Target, a 3'(2'),5'-bisphosphate nucleotidase CysQ family protein from Methylocystaceae: MTVDAVDARLLNELARLCVEAGRTILDVYEAESIAVRAKDDRSPVTEADERAEAILISGLAALFPHVPVIAEEASSRDGAPSSAPKTFLLVDPLDGTREFIARNGEFTVNVGLVSGGVPVAGCVHAPALGATWIGATGLG

Starting design, a 64-residue minibinder: MKTYTAQAARDEDGDEVVIFAERDRVAALIISNGKPRAQIFPGRARSVDDLKRKFPEEWRRLKQ

In silico complex, binder last:
């Protein structure tokens, strides 16, 4: 029996991780509805982003122990990213800063599993909407 | 039980886009400047061409 790198069980765990990160974002998001907003040197967006990132990095290391989580600059425009691993994870803990500030609920937690330069699996979680999209291109 | 369906498609710029076609809304994920960017679309779609045709504003936001 061959075990695929990404299966339904692993996707379920990834979704749970993204939901957990999203819950942390909501904690900051809801606190901002009653908090003083005079502190510009550490914005609520930055705090939410950092808390969610910590959860995602730790959880992804556990779920994908042999897959590095790397910086978003892996695909450079000035040349080939020759040092980039074949398979890696990319994370955006809080996508939609304008949506977060506008409080319209459409900000997301994004995780992408990249192999051969293309995303092959991913999760998009909108915590304020209670919605999660997740899947892999080989499932299904 | 949650669906795990995702479709990979290449857009006209050569960017690889993954579409998560679920329920009443679609989300798309793209790698942009080393980040996994996503856009939630306000309805269903079955392809990149469908997304661009039905939801051009959301498509533009994804690609910016």
């Amino acid at each position: 029996m061959t075990v695929d790198a990404v299966d339904a069980r692993l996707l379920n765990e990834l979704a749970r991780l993204c939901v957990e990160a999203g819950r942390t974002i909501l904690d900051v998001y809801e606190a901002e509805s009653i908090a003083v907003r005079a502190k510009d040197d550490r914005s609520p967006v930055t705090e939410a982003d950092e808390r969610a990132e910590a959860i995602l990095i730790s959880g992804l290391a556990a779920l994908f122990p042999h897959v590095p989580v790397i910086a978003e600059e892996a695909s450079s425009r000035d040349g080939a990213p020759s040092s980039a691993p074949k398979t890696f994870l990319l994370v955006d803990p809080l996508d939609g800063t304008r949506e977060f500030i506008a409080r319209n609920g459409e900000f997301t937690v994004n995780v992408g599993l990249v192999s051969g330069g293309v995303p092959v699996a991913g999760c998009v979680h909108a915590p304020a909407l209670g919605a999660t999209w997740i899947g892999a291109t080989g499932l299904g | 039980m949650k669906t795990y369906t995702a479709q990979a498609a290449r857009d006209e710029d050569g960017d690889e886009v993954v579409i998560f076609a679920e329920r009443d809304r679609v989300a798309a994920l793209i790698i942009s400047n080393g980040k996994p960017r996503a856009q939630i679309f306000p309805g269903r779609a079955r392809s990149v061409d469908d997304l661009k045709r039905k939801f051009p504003e959301e498509w533009r936001r994804l690609k910016q």

The site was a largely nonpolar stretch of the target's strands, including Leu90, Val124, Trp133 and Ile134, with the polar Asn110 among them. Loop residues such as Asp95, Glu106 and Pro119 bordered it, as did a helix carrying Ala8, Leu11 and Asn12. The binder met it mainly through its N-terminal loop and its second, third and fourth strands. All structures and binding effects described here were computed, not measured.

Each mutant was made from the best design so far, called the parent, and compared with it.

## K35R

Binder Lys35, on the fourth strand, only grazed the target's Glu72 and Asp92. Swapping it for arginine was predicted to be harmless. Arg35 formed a salt bridge with Glu72, but the pair brought no net gain, perhaps because water competed for both charges. Lysine stayed.

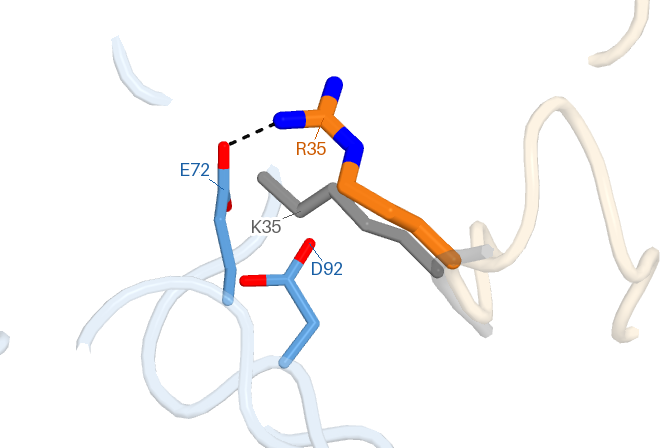
K35R near target Glu72 and Asp92, with the old side chain in gray, the new one in orange and target residues in blue. Only one of the repeated predictions is pictured each time, with dashes for its possible hydrogen bonds; some don't hold up in repeat predictions, and the text doesn't count them.

## F20V and A27V

Binder Phe20, on the second strand, lay across target Gly122, Val124, Trp133, Ile134 and Gly135. Ala27, on the third, sat against Val124 and Trp133. With valine at both positions, the mutant ranked far lower and was dropped.

No reliable complex could be modelled. Losing the ring may have left a hollow, and branching at position 27 may have crowded the target, but the two effects could not be separated.

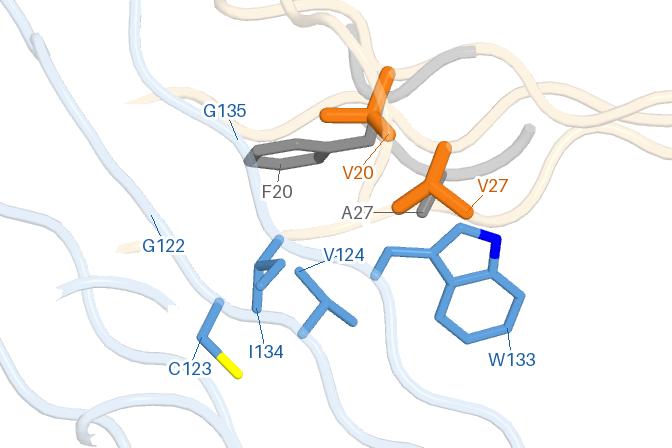
F20V and A27V beside target Gly122, Val124, Trp133, Ile134 and Gly135.

## T5L

Thr5, in the binder's N-terminal loop, had no lasting contact with the target. Leucine here left the ranking about the same and was not kept. It merely skimmed target Ile134, Ala136, Leu139 and Gly140, probably burying too little surface to matter.

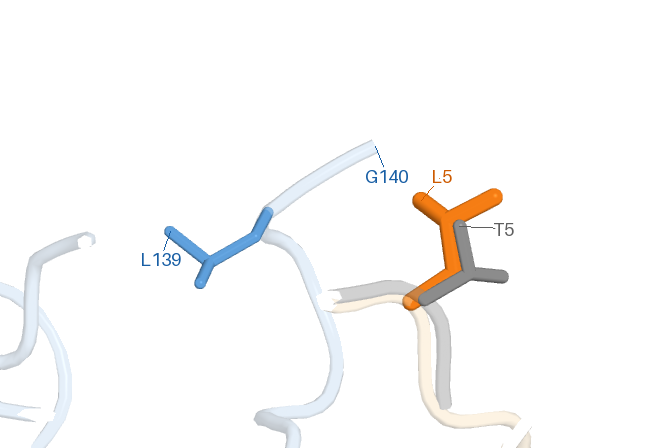
T5L with target Leu139 and Gly140.

## P36L

Binder Pro36, on the fourth strand, touched target Leu90, Val91, Asp92 and Asn110, with a backbone hydrogen bond to Asn110. The leucine swap was predicted to improve binding, and this mutant became the parent.

Leu36 gave up the hydrogen bond and the Asp92 contact, held the others and reached Val111. Binder Leu29 also came against Asn110. A larger nonpolar side chain probably filled this patch better, and leucine generally suits a strand better than proline does.

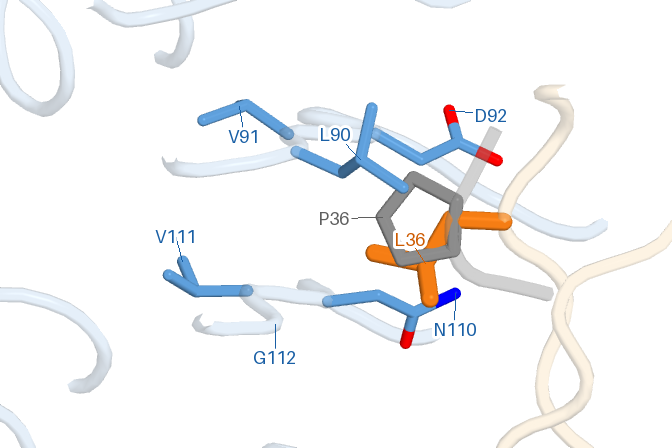
P36L among target Leu90, Val91, Asp92, Asn110, Val111 and Gly112.

## N33K

Binder Asn33 sat in a loop, clear of the target. Lysine was predicted to have no real effect on binding. It found no steady partner either, so the added charge presumably just faced solvent. The parent was unchanged.

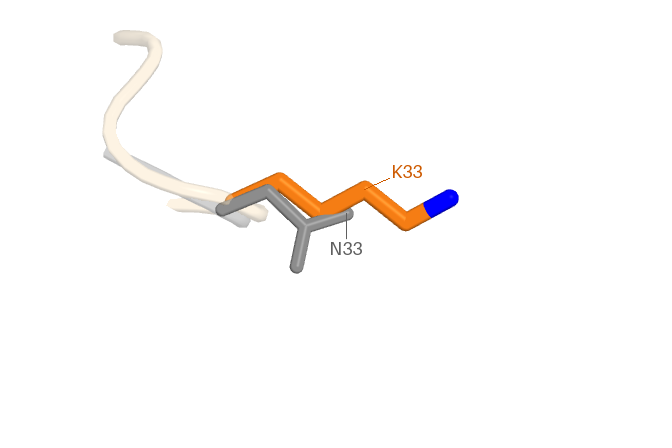
N33K, with no target residue close enough to be drawn.

## Q7L and V26H

Binder Gln7, on the first strand, brushed target Thr137, while Val26, on the third, brushed Trp133. The double mutant was expected to be a weaker binder and was set aside.

Leu7 lost touch with the target, His26 remained marginal, and binder Arg25 settled against Trp133. These small shifts did not explain the decline, and neither swap was tested alone.

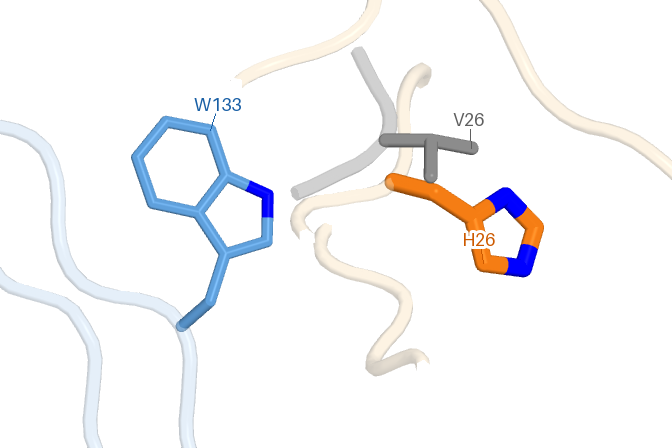
V26H next to target Trp133.

## L29Y and I31G

Both positions lay on the binder's third strand. Leu29 contacted target Asn110, Gly122 and Val124, and Ile31 rested on Leu90 and Pro119. Together, the swaps were predicted to destabilize the complex severely, and they were discarded.

The model gave no dependable placement for the binder. Tyrosine may have been too bulky or polar for its slot, while glycine removed a nonpolar side chain and could have loosened the strand. Either or both may have been responsible.

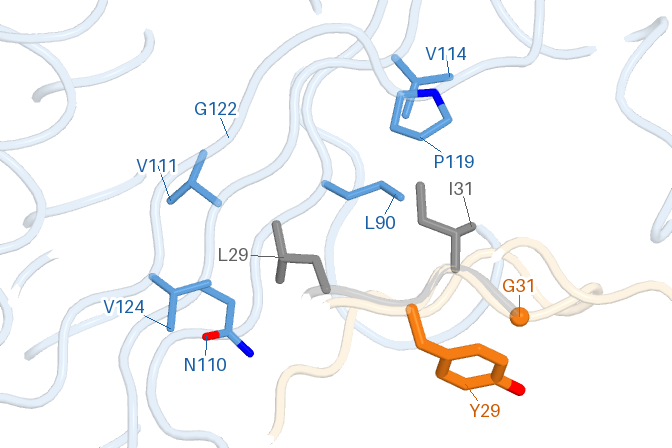
L29Y and I31G facing target Leu90, Asn110, Pro119, Gly122 and Val124.

## R25G

Arg25, in a binder loop, made a salt bridge with target Glu106 and a backbone hydrogen bond to Trp133. Removing its side chain was predicted to be harmless. Gly25 kept only a faint contact with Trp133, which suggested that the lost polar interactions had contributed little. With nothing gained, arginine remained.

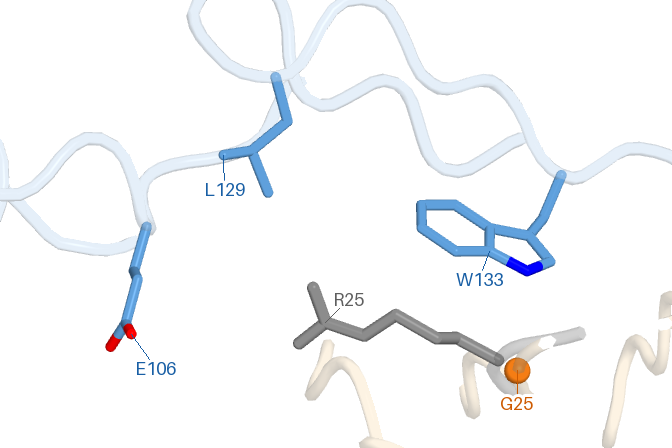
R25G with target Glu106, Leu129 and Trp133.

## A6S

Ala6, in the binder's N-terminal loop, lay against target Gly135 and Ala136 and was hydrogen-bonded to Ala136 backbone to backbone. The serine mutant ranked lower and was not carried forward.

Ser6 retained only the Gly135 contact, and binder Tyr4 also lost its backbone bond to Ala136. The hydroxyl probably sat poorly in this close approach and disturbed the pairing of the two main chains.

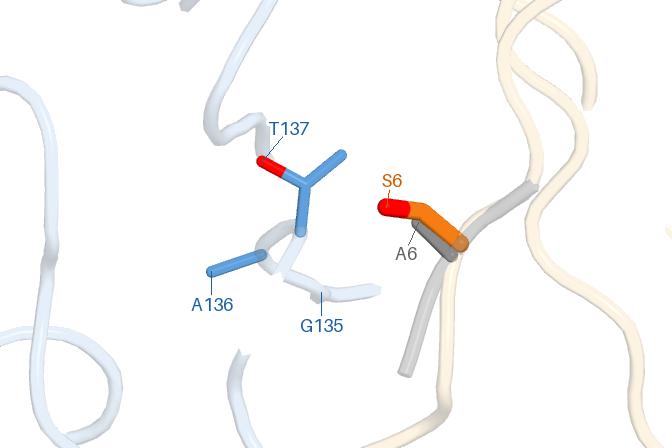
A6S alongside target Gly135, Ala136 and Thr137.

## R23N and L29K

Binder Arg23, in a loop, leaned on target Trp133, and Leu29 sat among Asn110, Gly122 and Val124. This pair of swaps was predicted to be very harmful, so the parent stood.

Asn23 only grazed Thr132 and Trp133. Lys29 traded leucine's packing for hydrogen bonds to Asn110 and the backbone of Val111 and Cys123, while binder Tyr4 lost contact with Ala8 and Leu11. Burying a charge without an acidic partner was a likely cost, although R23N may have contributed.

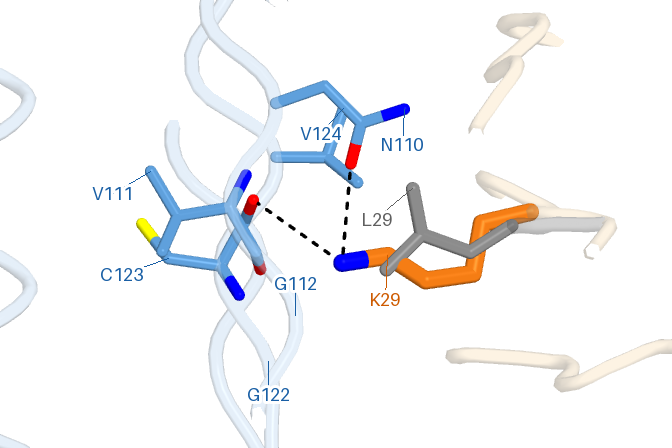
L29K among target Asn110, Val111, Gly122, Cys123 and Val124.

## A27S

The methyl group of binder Ala27 sat against target Val124 and Trp133. Serine was predicted to impair binding and was rejected. It touched the same residues, but binder Arg25 lost its backbone bond to Trp133 and Tyr4 lost contact with Ile134. These nonpolar surroundings probably offered a hydroxyl little in return for shedding its water.

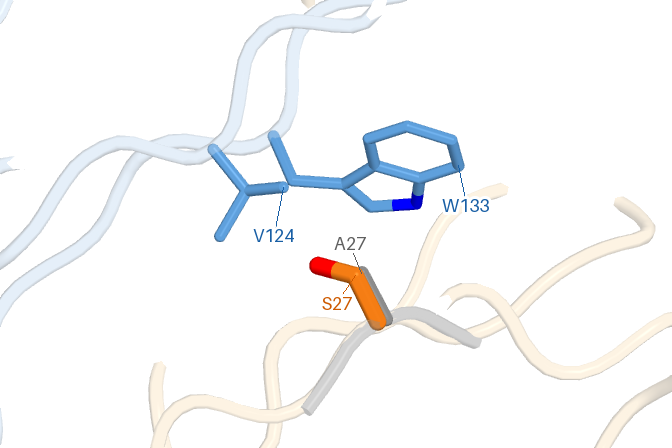
A27S against target Val124 and Trp133.

## A27K

The same binder alanine, next to target Val124 and Trp133, was swapped for lysine. This mutant was expected to be a much weaker binder, and Ala27 was retained.

No trustworthy binding mode emerged. A long, charged side chain presumably could not be accommodated. Taken with the serine and the valine-containing double mutant, this pointed to a tight, nonpolar space.

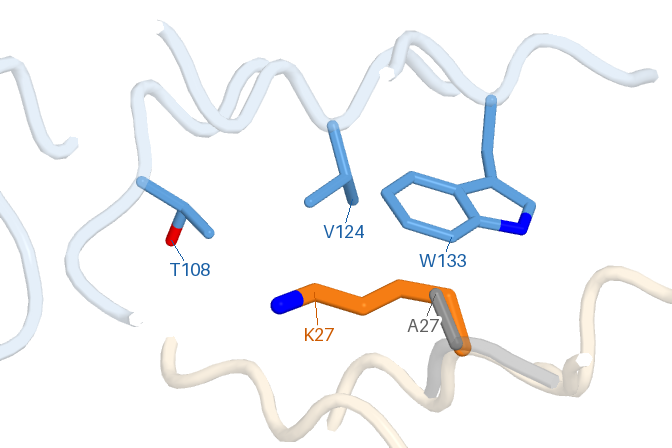
A27K with target Thr108, Val124 and Trp133.

## I31V

Binder Ile31 rested on target Leu90 and Pro119. Shortening it to valine was predicted to destabilize the complex, so isoleucine stayed.

Val31 touched the same residues, and the contacts gave no clear cause. The missing carbon may have left a looser fit, which would also agree with the poor showing of the double mutant that had glycine here.

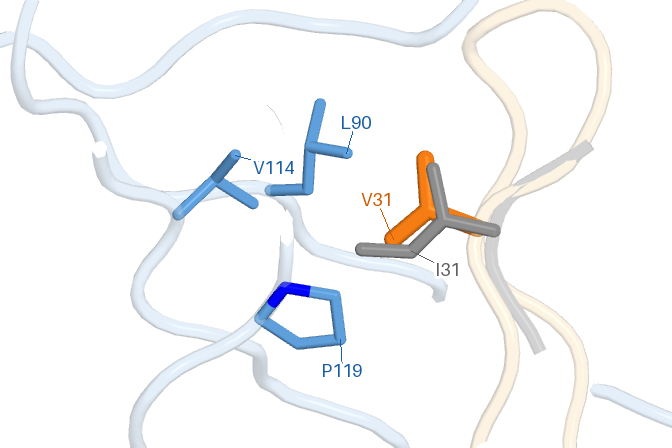
I31V near target Leu90, Val114 and Pro119.

## T3I and V26S

Thr3, near the binder's N-terminus, made no steady contact with the target, and Val26 lay at the fringe of target Trp133. The combination was predicted to be helpful and became the new parent.

Ile3 took over the contacts with target Ala8 and Leu11 from binder Tyr4, which also lost its hydrogen bond to Asn12. Binder Met1 now reached Ala15, Thr132 and Ile134, whereas Ser26 had no stable partner. Better nonpolar coverage of the target helix was a plausible explanation, though no single mutant established which swap mattered.

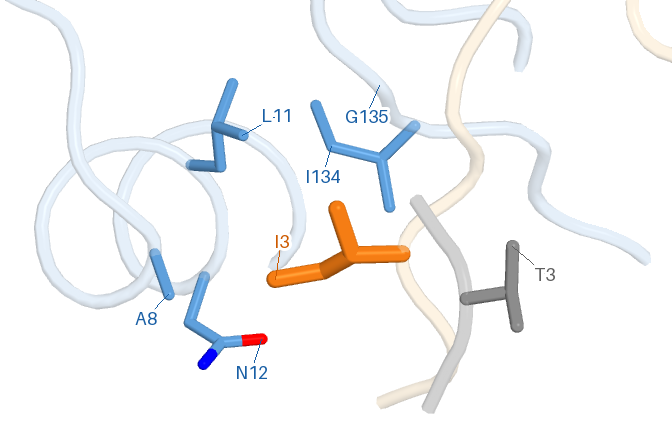
T3I near target Ala8, Leu11, Asn12 and Ile134, with the old binder laid onto the new pose.

## A38E

Binder Ala38, on the fourth strand, touched target Val124 and made a backbone hydrogen bond to Asp95. Glutamate was predicted to impair binding greatly and was not adopted.

Glu38 hydrogen-bonded to Thr108 and Asn110, but the Asp95 bond disappeared, as did the backbone bond from binder Tyr4 to Ala136. The new bonds probably could not pay for confining a negative charge beside Val124 and near the acidic Asp95.

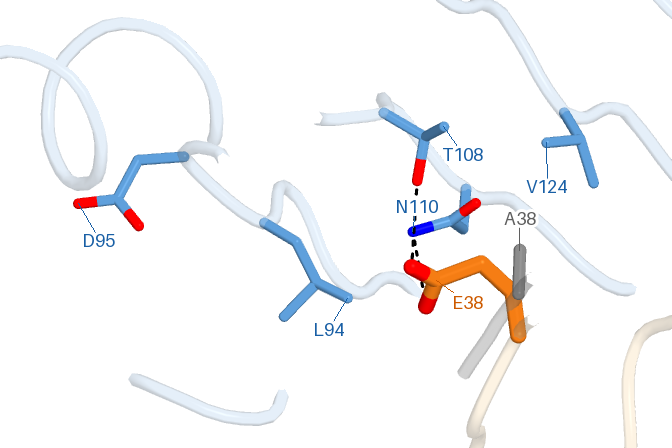
A38E among target Asp95, Thr108, Asn110 and Val124.

## Y4L

In this parent, binder Tyr4 lay against target Trp133 and formed main-chain hydrogen bonds with Ile134 and Ala136. The leucine mutant was expected to be a stronger binder, and the swap was kept.

Leu4 preserved these interactions. Binder Ala6 gained contact with Ala136, while binder Ala8 lost contact with Thr137. The smaller side chain may have let the segment settle more comfortably, but the contacts alone did not show why.

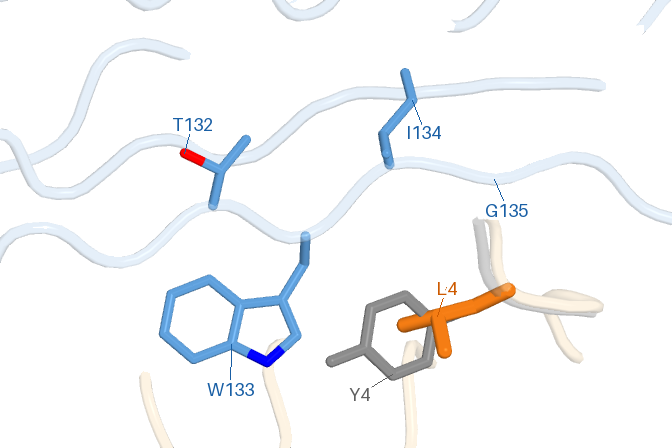
Y4L beside target Thr132, Trp133, Ile134 and Gly135.

## Final design

The best design carried T3I, Y4L, V26S and P36L. It ranked far higher than the start, and its interface was predicted with confidence.

Final sequence: MKILTAQAARDEDGDEVVIFAERDRSAALIISNGKLRAQIFPGRARSVDDLKRKFPEEWRRLKQ

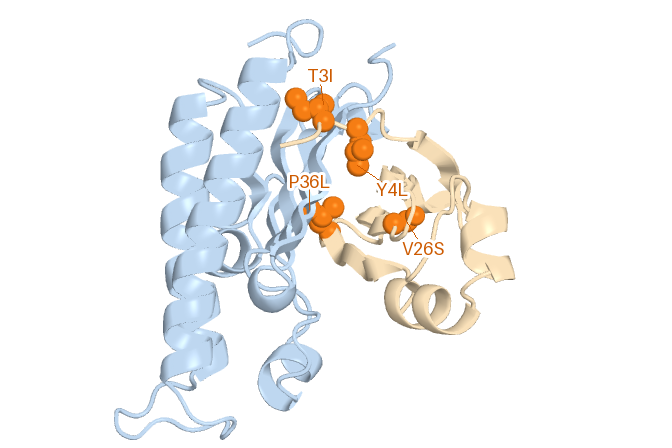
The whole final complex, with the target in pale blue, the binder in pale orange and side chains that differ from the start as orange spheres.

## What the predictions favored

The predictions favored close nonpolar contact with the target's strands. Binder position 36 preferred leucine to proline against target Leu90 and Val111, and position 31 preferred isoleucine to valine against Leu90 and Pro119. Position 27 did best with a small, nonpolar side chain beside Val124 and Trp133. Phe20 and Leu29 covered the surface around target Gly122 and appeared worth keeping, although they were changed only in double mutants.

At the binder's N-terminus, the favored arrangement had Leu4 and Ala6 pairing their backbone with target Ile134 and Ala136. Met1 and Ile3 covered the neighbouring helix, with the support for Ile3 coming only from its combination with V26S.

The swaps to avoid were polar or charged ones in close-fitting places: serine at binder position 6 or 27, lysine at 27 and probably 29, and glutamate in place of the small Ala38. New hydrogen bonds did not rescue the mutants with Lys29 or Glu38. The swaps at positions 5, 25, 33 and 35 made little predicted difference, even when they made or broke a salt bridge.